# Fitting a minibinder to a heavy-metal-associated domain

The surface this binder covers is mostly one helix of a heavy-metal-associated domain-containing protein from Streptomycetaceae. It runs from a histidine, cysteines and serines at one end, past an exposed leucine, to a cluster of glutamates at the other.

The target sequence: MSWLRRRKAPTADREAADPGAVVLRIQGMHCSSCVRLIDAELEELPGVRSARTSRRDARAVVQLDQRGAVHADDLVATVERAGYRAVPIN

The starting minibinder, 89 residues long: NNPFLRKFRGLGMTRAEWVQEALEQFAAALAVYRRVQRRLRAGGGMSERSRRKFERLLRYLRREMDDLAELIRAQGGAAELREFARILA

Structure prediction before any mutation:
């Protein structure tokens, strides 16, 4: 097991282009485990179907149960409580 | 031969530089570990499924930190790890 390898990263292109998704730019991700924490915290919010964070792209793509189910500010607050900075970019 | 060391030698890094990078990765993983622990201790409003998800993340993080510590010790970085290893023990 290695922190340097992203060979099986779930950040492949699935879900990145869904029209109802909220995309956040994220700063402060310095290890591969950051993305797992961010995804887990975002998926705790009611109305979030899934979250996929990419350290390479410095972005999280958040799929909602329906368009507008969660306000972007609530998603940002969740990431900031986890210890990172976020801004919506779509 | 350690693939991690070969990668960093190919980038022009000294042993000391890659040990420092590995220590930074370790510290970042520990910070996440601590945050997940606080999340689990707070507990409020968390479903059993979510609690199990966070517990699985803790196990993943512990394995990552153990692997990093072993590599760092193998390269003579045990003194730098002393504080972090004490926390994990």
């Amino acid at each position: 097991m290695s922190w340097l390898r992203r060979r099986k990263a779930p950040t492949a292109d699935r879900e990145a282009a869904d029209p109802g998704a909220v995309v956040l730019r994220i700063q402060g991700m310095h290890c591969s485990s950051c993305v797992r924490l961010i995804d887990a915290e975002l998926e705790e919010l009611p109305g979030v179907r899934s979250a996929r964070t990419s350290r390479r792209d410095a972005r999280a793509v958040v799929q909602l149960d329906q368009r507008g189910a969660v306000h972007a500010d609530d998603l940002v607050a969740t990431v900031e409580r986890a210890g990172y900075r976020a801004v919506p970019i779509n | 031969n350690n693939p991690f060391l070969r990668k960093f030698r190919g980038l022009g890094m000294t042993r000391a530089e890659w040990v420092q990078e590995a220590l930074e990765q370790f510290a970042a993983a520990l910070a996440v570990y601590r945050r997940v622990q606080r999340r689990l201790r707070a507990g409020g409003g968390m479903s059993e499924r979510s609690r199990r998800k966070f517990e699985r993340l803790l196990r993943y993080l512990r394995r990552e930190m153990d692997d990093l510590a072993e590599l760092i010790r193998a390269q003579g970085g045990a003194a730098e790890l002393r504080e972090f290893a004490r926390i994990l023990a």

The binder lays its second and third helices across this surface. Each mutant is made from the best design so far, the incumbent, and compared with it. All structures and effects here are a model's predictions, and none has been measured.

1. Does tryptophan in place of the binder's Ala28 tend to improve or spoil binding? It is predicted to do neither. On helix 2, alanine rests against target Cys31. Tryptophan also reaches target His30, but the extra contact brings no clear benefit, so alanine stays.

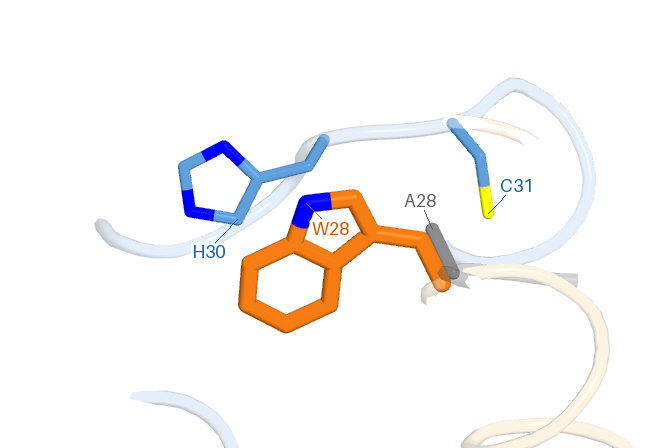
Tryptophan in place of Ala28 beside target His30 and Cys31, with the old side chain gray, the new one orange and target residues blue. In every panel, a dashed line is a polar contact in that particular model; the text follows the consensus of the predictions, so the two can differ.

2. With aspartate in place of Pro3, should the binder keep, gain or lose binding? It is expected to keep it. Neither residue makes steady contact from this spot on helix 1. Neighboring Phe4 leaves target Leu4 at no apparent cost, and the incumbent stands.

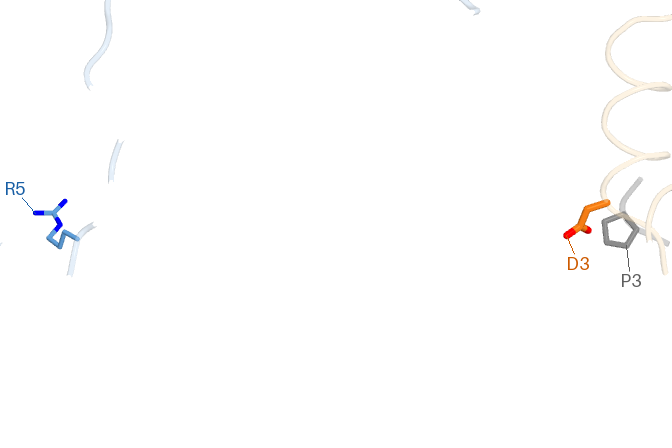
Aspartate in place of Pro3, shown with target Arg5.

3. Would histidine in place of Arg39 be a step backward? Yes, predicted binding worsens. From helix 2, arginine forms salt bridges with target Glu41 and Glu44. The mutant cannot be placed reliably, but a shorter, mostly neutral histidine probably cannot replace those bridges.

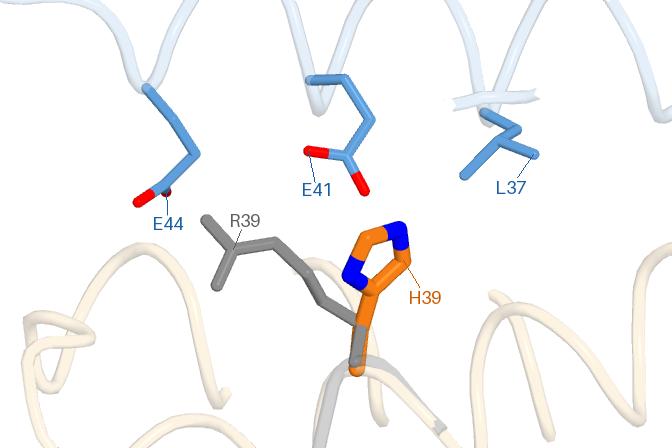
Histidine in place of Arg39, overlaid on the earlier pose with target Leu37, Glu41 and Glu44.

4. What would you expect from isoleucine in place of Glu24? Expect stronger binding, probably. The glutamate, on helix 2, has no steady partner, while isoleucine grazes target His30. The binder also shifts: its Ala28 meets target His30, its Ala29 meets Cys31, and its Glu64 hydrogen-bonds to the Ser32 backbone, while its Phe4 leaves Leu4. This reseating may matter more than isoleucine's own contact. The mutant becomes the incumbent.

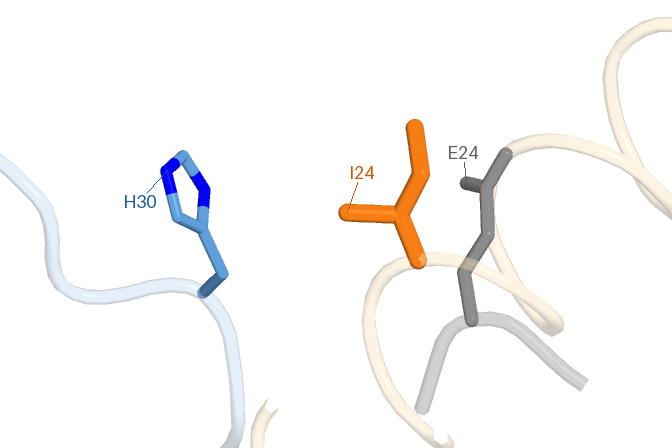
Isoleucine in place of Glu24, shown with target His30.

5. What is the consequence of lysine in place of Ser50? Predicted binding is essentially unaltered. Serine, on helix 3, hydrogen-bonds to target Glu44, whereas lysine leans on that residue and pairs with Glu41. Binder Arg49 gains a salt bridge to Glu44, but Arg39 loses its own, and binder Val32 and Phe54 lose some packing. The exchanges seem to cancel, and serine stays.

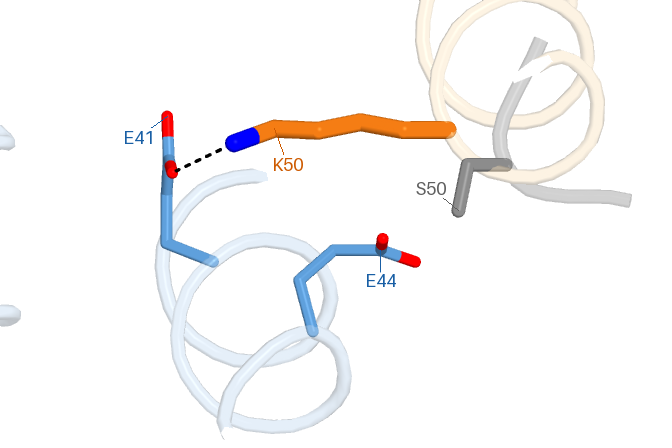
Lysine in place of Ser50, shown with target Glu41 and Glu44.

6. Do tryptophan in place of Gln25 and asparagine in place of Arg39 improve or spoil binding? They are predicted to spoil it badly. Gln25, on helix 2, brushes target His30, Cys31 and Arg55, while Arg39 holds the two glutamates. No dependable pose emerges, and added bulk, lost charge or both could be responsible.

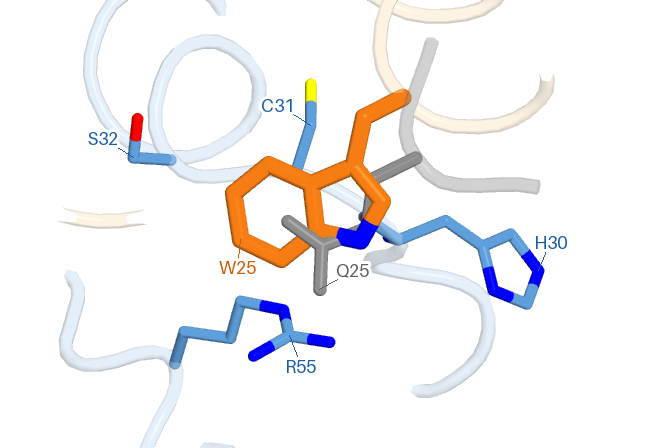
Tryptophan in place of Gln25, shown with target His30, Cys31, Ser32 and Arg55.

7. Is binding kept, gained or lost with threonine in place of Gln25? A large loss is expected, and the mutant's position is uncertain. Glutamine's light contacts do not explain so big an effect, though threonine, which branches close to the backbone, may suit the helix poorly.

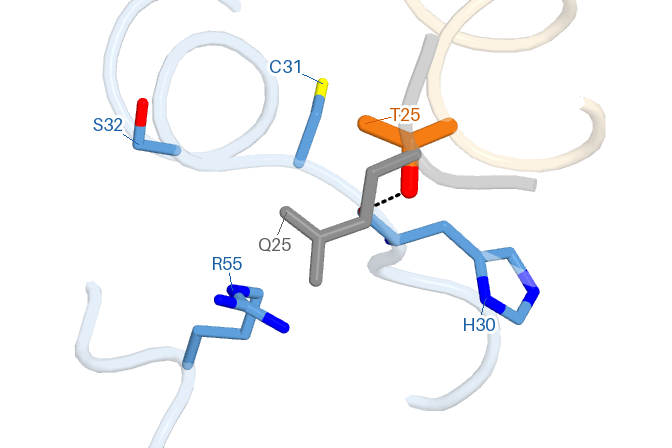
Threonine in place of Gln25, shown with target His30, Cys31, Ser32 and Arg55.

8. Would leucine in place of Glu21, with tyrosine in place of Glu64, set the binder back? Yes, modelled binding worsens sharply, leaving no trustworthy pose. Glu21, on helix 2, only skims target Arg55, but Glu64, on helix 3, hydrogen-bonds to the backbone of target Ser32 and Ser33. Losing those bonds is a plausible cause, although this pair cannot separate the two mutations.

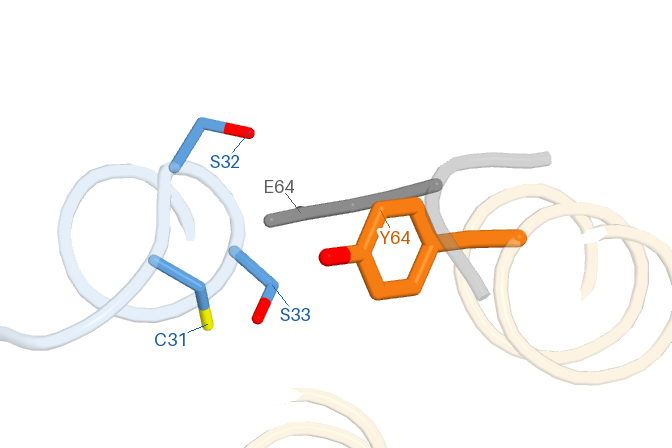
Tyrosine in place of Glu64, shown with target Cys31, Ser32 and Ser33.

9. What should happen with valine in place of Ser50? Expect weaker binding. Valine still touches target Glu44 but has no hydroxyl to bond with it, and binder Phe54 loses contact with target Glu41. Since lysine is tolerated here, this acidic patch seems to prefer a polar neighbor.

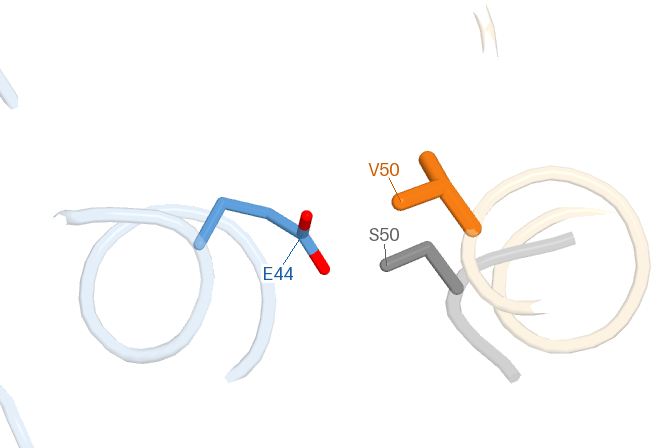
Valine in place of Ser50, shown with target Glu44.

10. What follows from serine in place of Arg39 and phenylalanine in place of Leu61? Predicted binding is greatly reduced. Serine cannot supply arginine's salt bridges, and phenylalanine may crowd target Ser33, which leucine contacts from helix 3. With the pose unresolved and both changed together, neither takes sole blame.

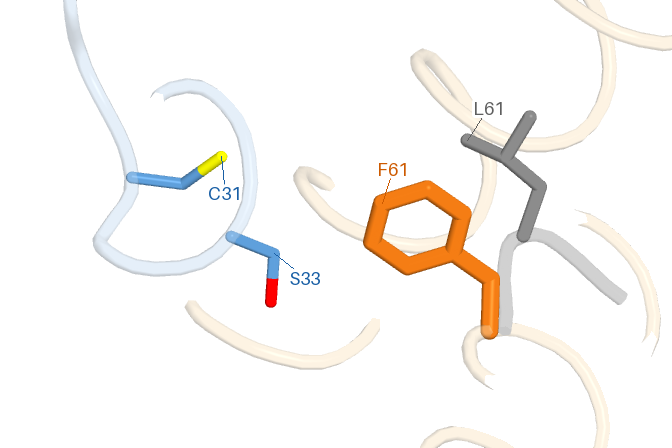
Phenylalanine in place of Leu61, shown with target Cys31 and Ser33.

11. Do histidines in place of Gln25 and Lys53 help or harm binding? They are predicted to harm it severely, and the model settles on no clear arrangement. Lys53, on helix 3, pairs with target Glu43 in the incumbent. Losing its charge may contribute, but the threonine mutant shows that replacing Gln25 alone can be costly.

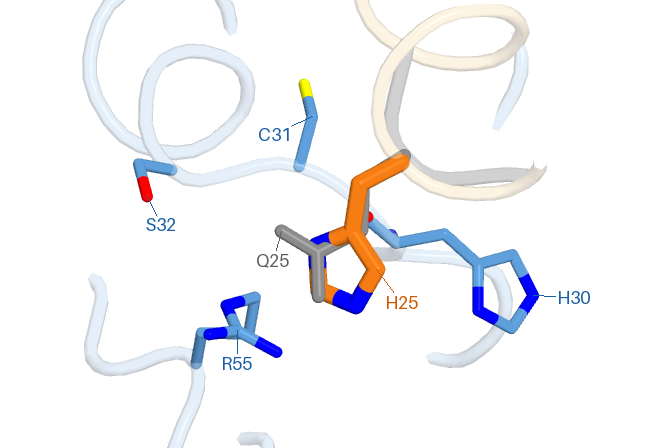
Histidine in place of Gln25, shown with target His30, Cys31, Ser32 and Arg55.

12. With tryptophan in place of Val36 and histidine in place of Arg39, does the binder keep, gain or lose binding? It is expected to lose some. On helix 2, valine grazes target Leu37, whereas tryptophan lies against Glu41. Histidine holds neither of arginine's glutamate partners. The binder shifts, its Val32 leaving target Leu37 and its Glu64 leaving Ser32. Tryptophan apparently cannot make up for the missing arginine.

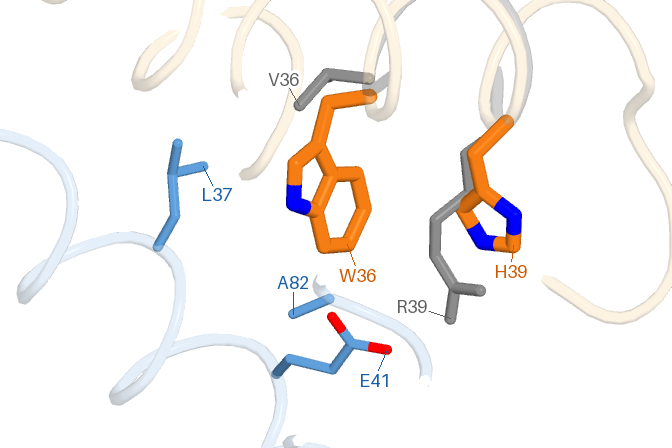
Tryptophan in place of Val36 and histidine in place of Arg39, with the old binder overlaid on the new pose beside target Leu37, Glu41 and Ala82.

13. Would serine in place of Glu64 be a step backward? Yes, a long one in the prediction, with no reliable pose. Glutamate bonds to target Ser32 and Ser33 at the start of their helix, where exposed backbone NH groups welcome a negative charge. Serine probably lacks both the reach and the charge for this job.

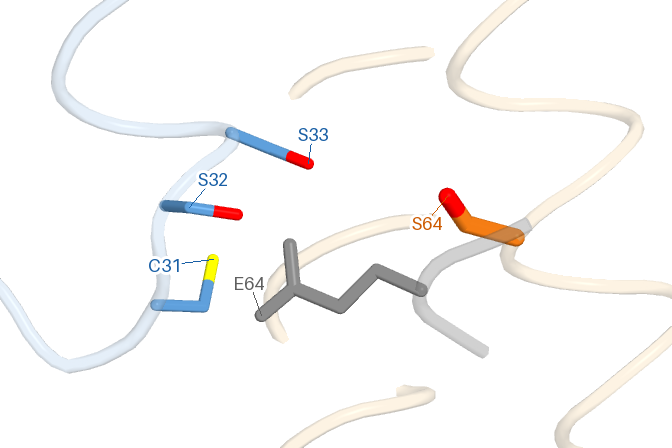
Serine in place of Glu64, shown with target Cys31, Ser32 and Ser33.

14. What would you expect from lysine in place of Ala28 and phenylalanine in place of Val32? Expect much weaker binding. In the incumbent's helix 2, Ala28 meets target His30, and Val32 nestles against target Cys34 and Leu37. The mutant's placement is uncertain. Crowding or lysine's charge may be at fault, though size alone at position 28 is tolerated in the first mutant.

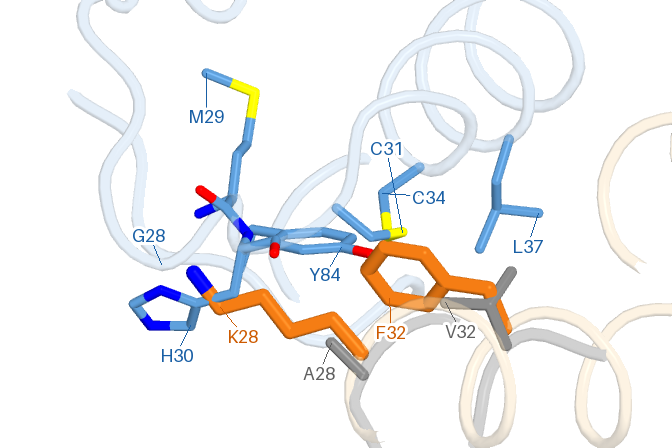
Lysine in place of Ala28 and phenylalanine in place of Val32, overlaid on the earlier pose with target residues including His30, Cys31, Cys34 and Leu37.

15. What does valine in place of Leu61 do to binding? Predicted binding is greatly enhanced. Valine keeps the contact with target Ser33, while binder Val32 gains one with Ser33 and binder Arg35 with Leu37. Binder Lys53 trades its salt bridge with target Glu43 for a hydrogen bond to the Ala40 backbone. The shorter side chain may let the helices settle closer. This is the new incumbent.

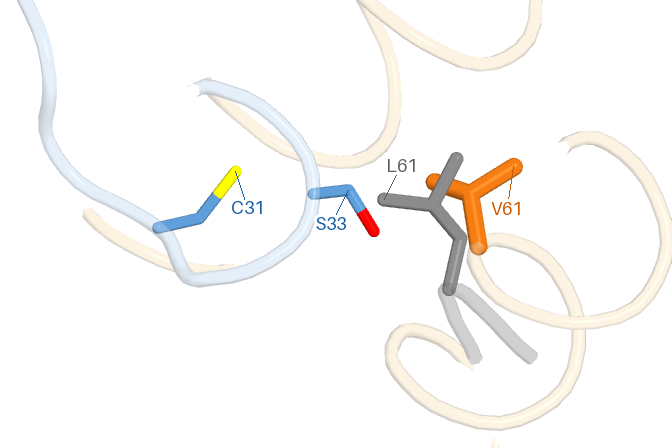
Valine in place of Leu61, shown with target Cys31 and Ser33.

16. Do alanine in place of Val61 and asparagine in place of Gly77 improve or spoil binding? They are predicted to improve it. Alanine touches target Ser33 more lightly than valine does, and position 77, in a loop, has no steady contact before or after. The contacts do not explain the gain, and neither mutation can be credited alone. Both are kept.

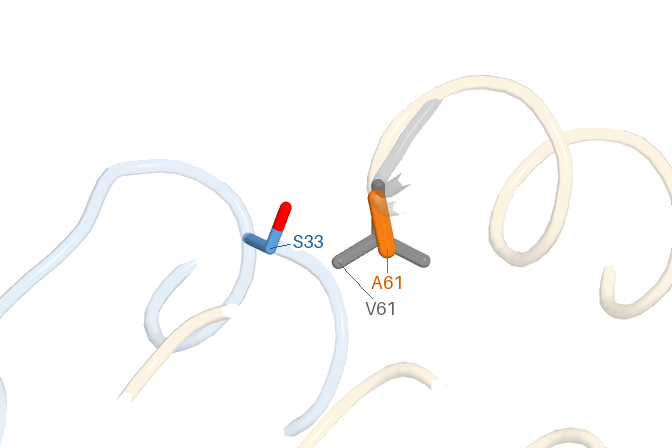
Alanine in place of Val61, shown with target Ser33.

The best design carries isoleucine in place of Glu24, alanine in place of Leu61 and asparagine in place of Gly77. Its interface is confidently modelled, and it is predicted to bind far better than the start.

Its sequence: NNPFLRKFRGLGMTRAEWVQEALIQFAAALAVYRRVQRRLRAGGGMSERSRRKFERLLRYARREMDDLAELIRAQGNAAELREFARILA

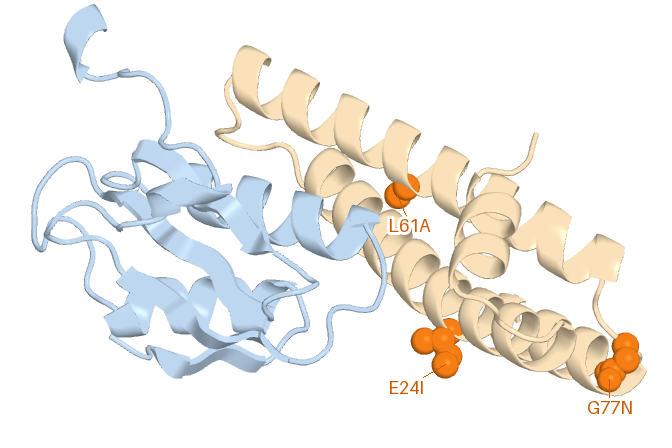
The final complex, with the target pale blue, the binder pale orange and side chains that differ from the start as orange spheres.

The predictions favor a binder that grips both ends of the target helix with polar side chains. At the acidic end, they favor the binder's Arg39 pairing with target Glu41 and Glu44, and a polar residue at binder position 50. At the other end, they favor the binder's Glu64 bonding to target Ser32 and Ser33, with binder Gln25 retained and Ile24 against target His30.

Between these anchors, the binder's Val32, Phe54 and Leu57 supply hydrophobic packing around target Leu37 and Ala40, and a small side chain is favored at binder position 61. The things to avoid are shortening or neutralizing Arg39 or Glu64, replacing Gln25 and putting valine at position 50. Aromatic bulk at positions 32 and 61 also looks risky, though that evidence comes only from paired mutations.